A site built from a short loop and the helices and strands around it poses a mixed chemical problem: a binder has to cover nonpolar surface while offering hydrogen-bond partners to the backbone and polar side chains in between. Here the site belongs to a bacterial ILEI/PANDER domain-containing protein, and the binders are a ranked series of antibody Fv variants. All structures and outcomes are computed predictions, with no experimental check.

Target sequence: MAKFKVAHIHEQGNDMIIIPLDSSFNSKTDGQQADAMEAFQIAASSAGLRGAVVLIWKSGSYVKFRGPQQWHPFLKSPGIYQLVMANINKELTIH

Starting Fv: VH: QVQLVQSGAEVKKPGASVKVSCKASGYTFTDQYINWMRQAPGQGLEWMGWIDPGSGYTKYADKFQGRVTFTLDTSISTAYMELSRLRSDDTAVYYCARFDDDDLALDYWGQGTLVTVSS VL: DVVMTQSPLSLPVTLGQPASISCRSSQSSKSPLRKNLLHWYLQKPGQSPQLLIYKISNRASGVPDRFSGSGSGTDFTLKISRVEAEDVGVYYCMQNFQLPFTFGQGTKLEIK

Here is the predicted structure of the unmutated complex.
Amino acid sequence: MAKFKVAHIHEQGNDMIIIPLDSSFNSKTDGQQADAMEAFQIAASSAGLRGAVVLIWKSGSYVKFRGPQQWHPFLKSPGIYQLVMANINKELTIH
Amino acid sequence: QVQLVQSGAEVKKPGASVKVSCKASGYTFTDQYINWMRQAPGQGLEWMGWIDPGSGYTKYADKFQGRVTFTLDTSISTAYMELSRLRSDDTAVYYCARFDDDDLALDYWGQGTLVTVSS
Amino acid sequence: DVVMTQSPLSLPVTLGQPASISCRSSQSSKSPLRKNLLHWYLQKPGQSPQLLIYKISNRASGVPDRFSGSGSGTDFTLKISRVEAEDVGVYYCMQNFQLPFTFGQGTKLEIK
Repeated sequence: MAKFKVAHIHEQGNDMIIIPLDSSFNSKTDGQQADAMEAFQIAASSAGLRGAVVLIWKSGSYVKFRGPQQWHPFLKSPGIYQLVMANINKELTIH
Repeated sequence: QVQLVQSGAEVKKPGASVKVSCKASGYTFTDQYINWMRQAPGQGLEWMGWIDPGSGYTKYADKFQGRVTFTLDTSISTAYMELSRLRSDDTAVYYCARFDDDDLALDYWGQGTLVTVSS
Repeated sequence: DVVMTQSPLSLPVTLGQPASISCRSSQSSKSPLRKNLLHWYLQKPGQSPQLLIYKISNRASGVPDRFSGSGSGTDFTLKISRVEAEDVGVYYCMQNFQLPFTFGQGTKLEIK
């Protein structure tokens, strides 16, 4: 059983499920990151959270993310990582 | 101590371009976005856009889209703003400022660079 | 674009007296993440702007406690409880809850 912090927010008429991950996520392959994305989406939907999952993490000083293309401009905005961390409002448990 | 030091004043003719530099020190350059503003003589402040030194991603205010370009040289912790096809109403002091991720505000500003566009 | 409207545009004040500057936005933030991204700057004569108040009411480092900010929604206020000579300059409110980021027109504070 693993527990993950979630910022479940409504932005620009849509719901997002933003999950900050440990920096070690950056060392996973593209395929491993895609598999994680799918697993988080299934878990979030099973927990009753509406919206698309967005994964966000740090690689050194860089903020990295994976999520729907339509959210990339929002995710590239200045201060986005700290904004997400300030808005953690749910916890997602994966069994 | 955080500092942003800009290049010196410039005089340009209409139709030319200007490139202003902004050298950062006292923090990790790639951690914080750099924003660009301008202030026409006796006027208020106008936001021009930002660049992420970590990724190189840029955003330009619509008014400047197609005329302004932000670039970086991360090896010397420097951001650049280039404005092309200058007109007399581009005469202004140009500022760079750091966007602080904790305060979510522009916390340190460069000293400003006067660009004068005259025939 | 969000229009930031300051009042007054000119503010002559007697030393030691209070001052108050109003800032009104043409829209409120529609994002729950960005509700309080309203800031105040002071541009002293011949200087670049300096951050005074961030997120409505937080004083930046080194800013005296005679400065305070308040407000919500579309209405914001900067107050100086006792104006001192070094407070002379132009005050700007600024929003970054929506692109493009925008500033008020400025309020010039000067000593009578």

Numbering runs sequentially along each chain, not by an antibody scheme. At the start, heavy-chain Y33, W50, Y57, F99, D101 and L104 gather around target residues K76 to G79, while light-chain L33 lies against target I9, F74, L83 and N87. Each round modifies the working design, meaning the best so far.

In round 1, introducing heavy-chain Y33W and D102Y lowers predicted affinity. Heavy-chain Y33 hydrogen-bonds to the target K76 backbone and rests against S77 and P78, whereas heavy-chain D102 only grazes target Q82. The variant cannot be placed reliably. Tryptophan may be too bulky here, but either substitution could be responsible.

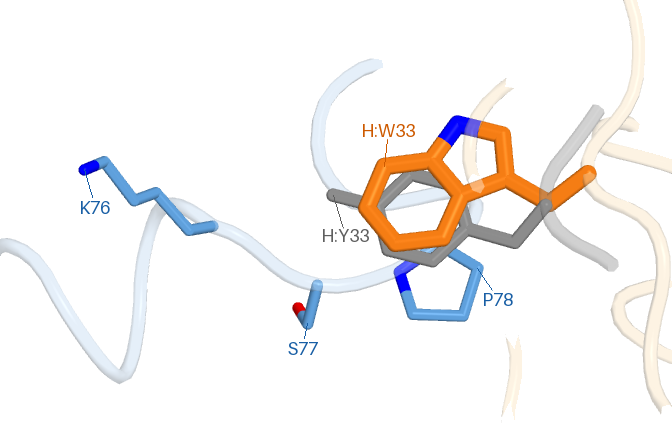
Heavy-chain Y33W beside target K76, S77 and P78, with the old side chain gray, the new one orange and target residues blue. In every panel, a dashed line is a polar contact in that particular model; only those that persist from model to model count as bonds in the text.

In round 2, with heavy-chain Y33F and light-chain L33I, the predicted grip tightens. The phenylalanine gives up the hydrogen bond to target K76 but still covers S77 and P78, and the isoleucine keeps target I9, L83 and N87 while losing F74. Light-chain R34 picks up target F74, and heavy-chain D31 gains a hydrogen bond to target S61, so a small resettling may explain the gain. Both substitutions carry forward.

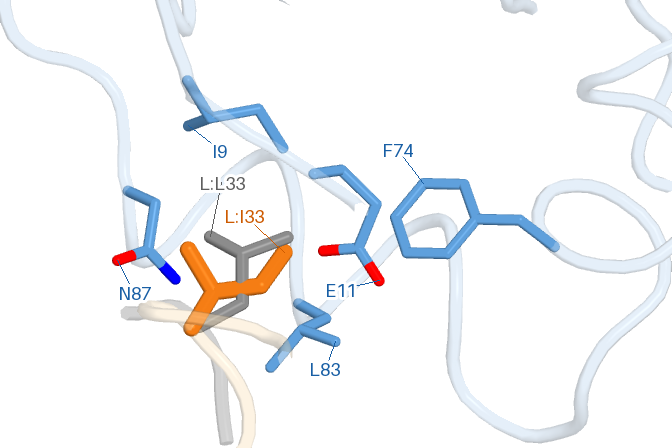
Light-chain L33I with target I9, E11, F74, L83 and N87.

Round 3, heavy-chain F33Y with light-chain P32R, yields a binder expected to grip less firmly than the working design. The tyrosine restores the bond to the target K76 backbone, and the arginine, like the proline, only skims target H10 and E11. Light-chain R34 loses target F74 as heavy-chain L104 gains target L83, a trade that does not clearly explain the decline.

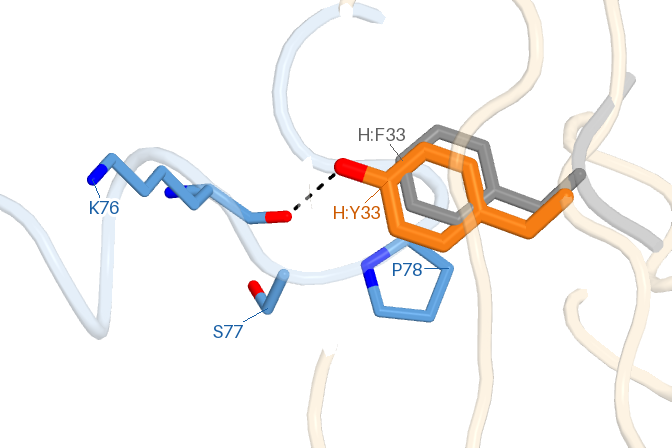
Heavy-chain F33Y with target K76, S77 and P78.

In round 4, introducing heavy-chain F33D and S55V sharply lowers predicted affinity. The serine only brushes target Y62, but the phenylalanine covers target S77 and P78. No dependable binding mode emerges, plausibly because a short, charged aspartate cannot replace an aromatic face against proline.

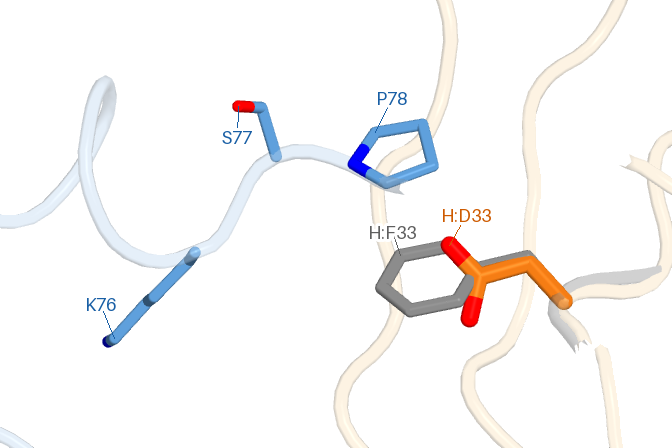
Heavy-chain F33D laid onto the earlier design's pose, with target K76, S77 and P78.

In round 5, the modelled grip of the variant with heavy-chain G54W and light-chain I33K loosens greatly. The glycine's backbone hydrogen-bonds to target Y62, and the isoleucine meets target I9, L83 and N87. The new contacts are uncertain, but tryptophan could crowd the first site, and lysine brings charge to the largely nonpolar second one.

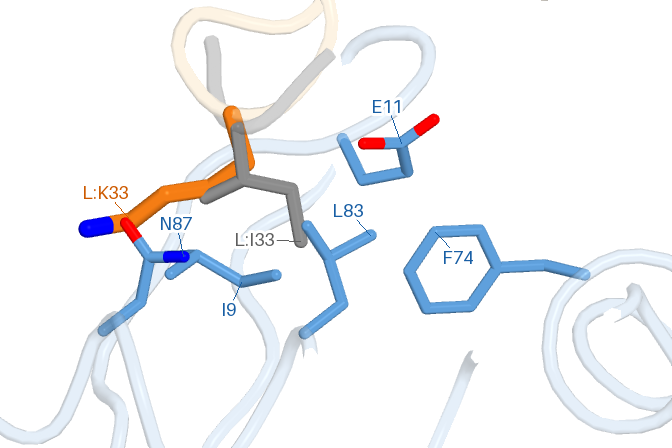
Light-chain I33K laid onto the earlier design's pose, near target I9, F74, L83 and N87.

Round 6, heavy-chain D101L with light-chain K30N, gives a binder predicted to hold far less firmly. The aspartate hydrogen-bonds to the target G79 backbone and lies against G79 and Q82, while the lysine has no lasting contact. The variant finds no reliable placement, and losing that polar partner for the backbone seems the likelier cause.

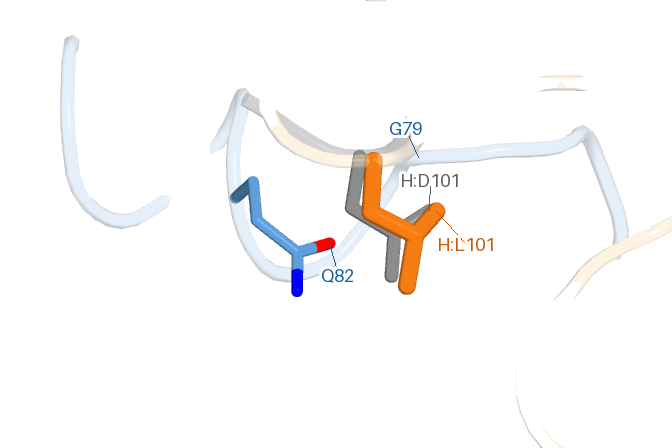
Heavy-chain D101L with target G79 and Q82.

In round 7, introducing heavy-chain F33Y and D102S keeps predicted affinity about the same. The tyrosine retains target S77 and P78 and adds packing and a backbone hydrogen bond at K76, while the serine drops a faint contact with target Q82. The effects may be small or may cancel, and the working design stays unchanged.

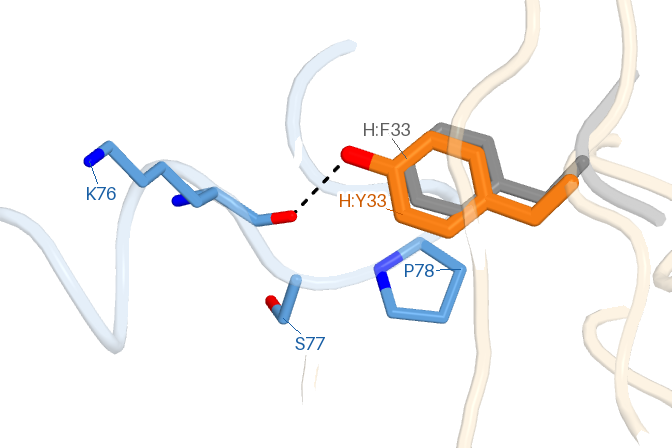
Heavy-chain F33Y alongside target K76, S77 and P78.

In round 8, the predicted grip of the heavy-chain G54V and D101N variant tightens greatly. Where glycine offers a backbone hydrogen bond to target Y62, valine sets a side chain against S61 and Y62. Asparagine preserves the aspartate's bond to target G79 and its packing with G79 and Q82, without the charge. Added nonpolar contact, easier burial of a neutral group, or both could account for the gain. Both substitutions join the working design.

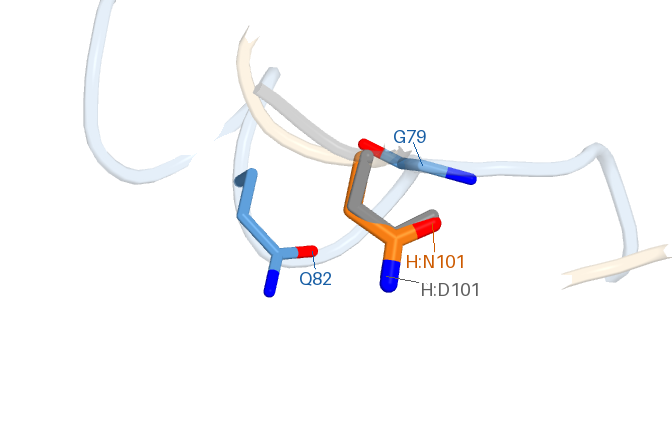
Heavy-chain D101N with target G79 and Q82.

Round 9, heavy-chain S55V with N101D, yields a binder computed to grip less firmly. The Fv sits differently: the valine meets target A34 and M37 in place of Y62, and the aspartate bonds to target H72 in place of G79. With the whole pose altered, neither substitution can be singled out.

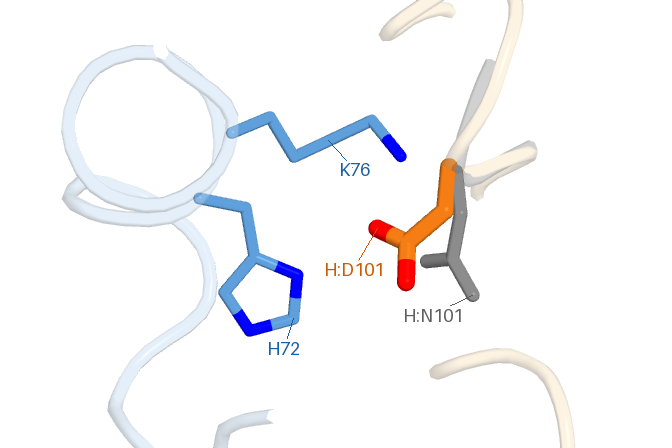
Heavy-chain N101D with target H72 and K76, the old binder laid onto the new pose.

In round 10, introducing heavy-chain F33Y and light-chain I33L lowers predicted affinity substantially. The tyrosine regains its bond to target K76, and the leucine touches target I9, F74, L83 and N87, just as the isoleucine now does. These contacts do not explain the loss, though it agrees with round 2, which this pair reverses.

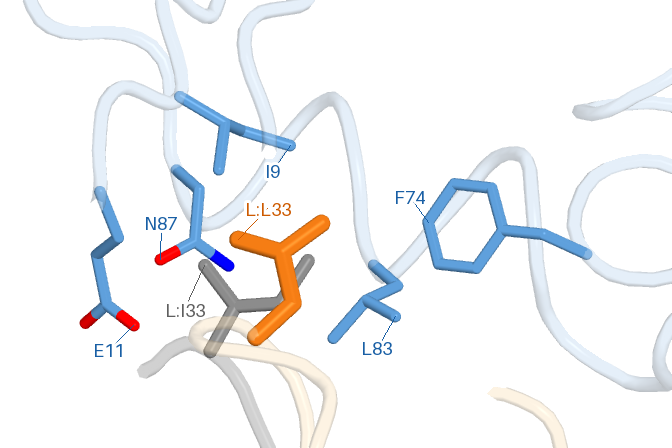
Light-chain I33L with target I9, E11, F74, L83 and N87.

In round 11, with heavy-chain L104Q and light-chain S31Y, the modelled grip loosens markedly. Glutamine exchanges leucine's packing against target G79 and L83 for a hydrogen bond to the G79 backbone. Tyrosine exchanges serine's hydrogen bond to target E11 for packing against E11, Q12 and F74. The light-chain I33 backbone gains a bond to target E11, but heavy-chain T30, F33 and N101 lose their contacts with target S61, S77 and Q82 respectively, suggesting a disturbance across the interface.

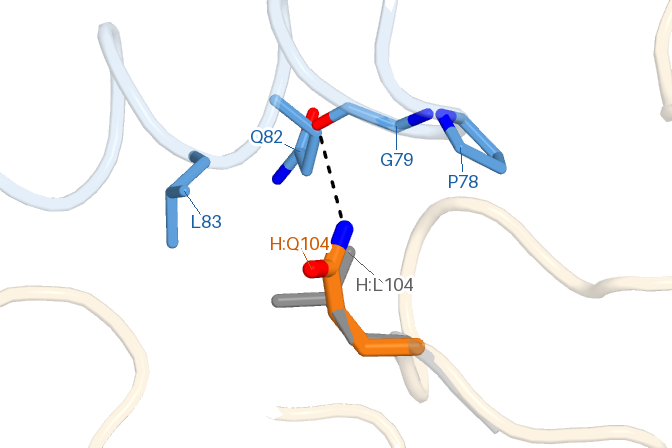
Heavy-chain L104Q with target P78, G79, Q82 and L83.

Round 12, heavy-chain D31R with F99V, produces a binder expected to grip far less firmly. The aspartate hydrogen-bonds to target S61 and the phenylalanine leans on target P78. The variant has no trustworthy pose; arginine may be too long for the first role, or valine too short for the second.

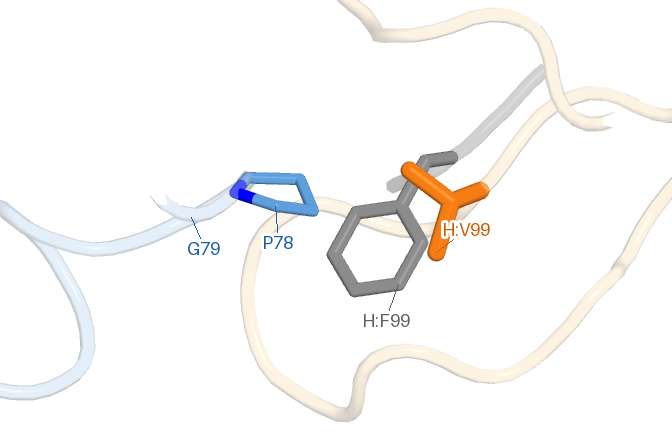
Heavy-chain F99V with target P78 and G79.

In round 13, introducing heavy-chain L104G and light-chain I33V greatly reduces predicted affinity. Both original side chains touch target L83, with the leucine also covering G79 and the isoleucine I9, F74 and N87. Trimming both probably removes too much nonpolar surface, although the new arrangement is unresolved.

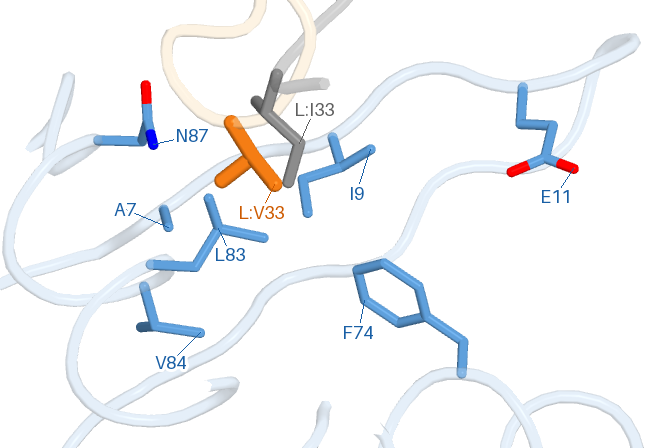
Light-chain I33V with target residues including I9, F74, L83 and N87.

In round 14, the predicted grip of the heavy-chain S55D and Y57D variant loosens. Heavy-chain D55 keeps the serine's contact with target Y62, but heavy-chain D57 scarcely reaches target K76. A ring lying along that lysine appears more useful than a short side chain of opposite charge.

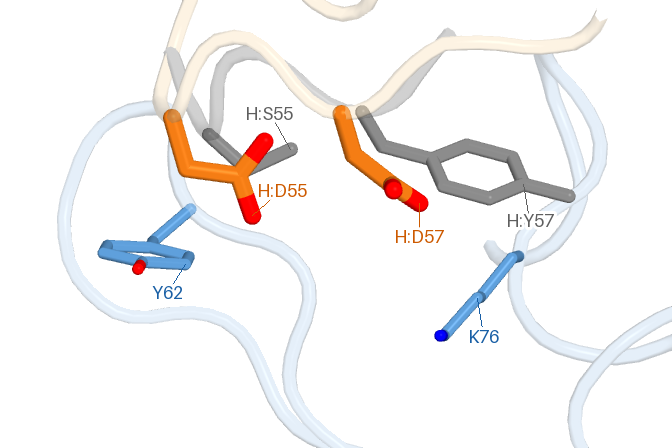
Heavy-chain S55D and Y57D with target Y62 and K76.

Round 15, heavy-chain F33M with V54L, yields a binder modelled to hold much less firmly. The original residues cover target S77 and P78, and S61 and Y62, respectively, and the variant cannot be positioned with confidence. Both replacements are hydrophobic, so shape seems to matter at one or both positions.

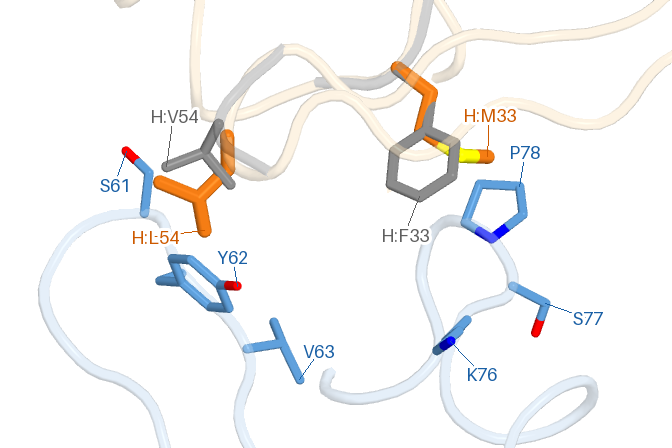
Heavy-chain F33M and V54L laid onto the earlier design's pose, near target S61, Y62, S77 and P78.

In round 16, introducing heavy-chain D103L and light-chain F101Y raises predicted affinity. Heavy-chain position 103 makes no persistent target contact before or after, and light-chain position 101 gains only a glancing touch on target P78. The contacts do not account for the gain, which could be indirect. Both substitutions are kept.

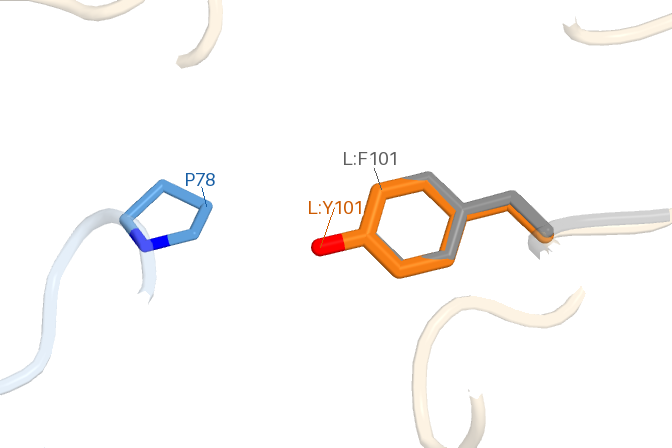
Light-chain F101Y with target P78.

The best design overall comes from round 16 and is predicted to bind far better than the start, with a confidently modelled interface. It carries heavy-chain Y33F, G54V, D101N and D103L, plus light-chain L33I and F101Y.

Final Fv: VH: QVQLVQSGAEVKKPGASVKVSCKASGYTFTDQFINWMRQAPGQGLEWMGWIDPVSGYTKYADKFQGRVTFTLDTSISTAYMELSRLRSDDTAVYYCARFDNDLLALDYWGQGTLVTVSS VL: DVVMTQSPLSLPVTLGQPASISCRSSQSSKSPIRKNLLHWYLQKPGQSPQLLIYKISNRASGVPDRFSGSGSGTDFTLKISRVEAEDVGVYYCMQNFQLPYTFGQGTKLEIK

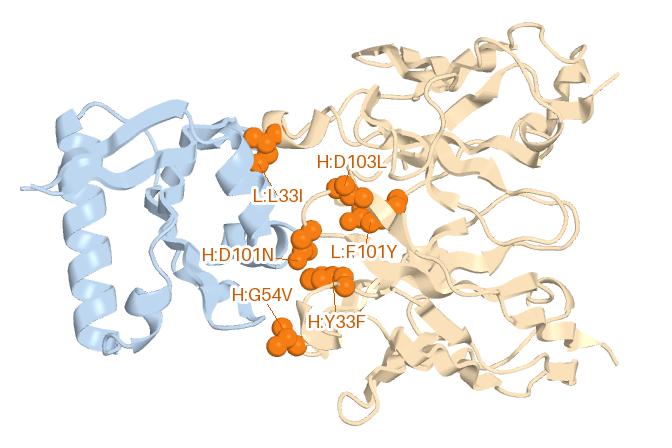
The whole final complex, with the target pale blue, the binder pale orange and side chains that differ from the start as orange spheres.

Because substitutions come in pairs, preferences at single positions remain inferences. The predictions favor aromatic rings around target P78, supplied by heavy-chain F33, W50 and F99, with heavy-chain Y57 along target K76. At target S61 and Y62 they favor compact heavy-chain V54, supported by hydrogen bonds from heavy-chain T30 and D31. Target G79 and Q82 suit neutral, polar heavy-chain N101, although its hydrogen bond is absent from the final model, with nonpolar heavy-chain L104 alongside. Light-chain I33 covers the target patch of I9, F74, L83 and N87, while light-chain S31 and R34 hydrogen-bond to target E11 and S77 respectively.

The predictions argue against charge at position 33 of either chain, residues larger than valine at heavy-chain 54, and shrinking the nonpolar side chains that meet the target. They also give no reason to chase the hydrogen bond to the target K76 backbone, since no variant that restores it outranks the working design.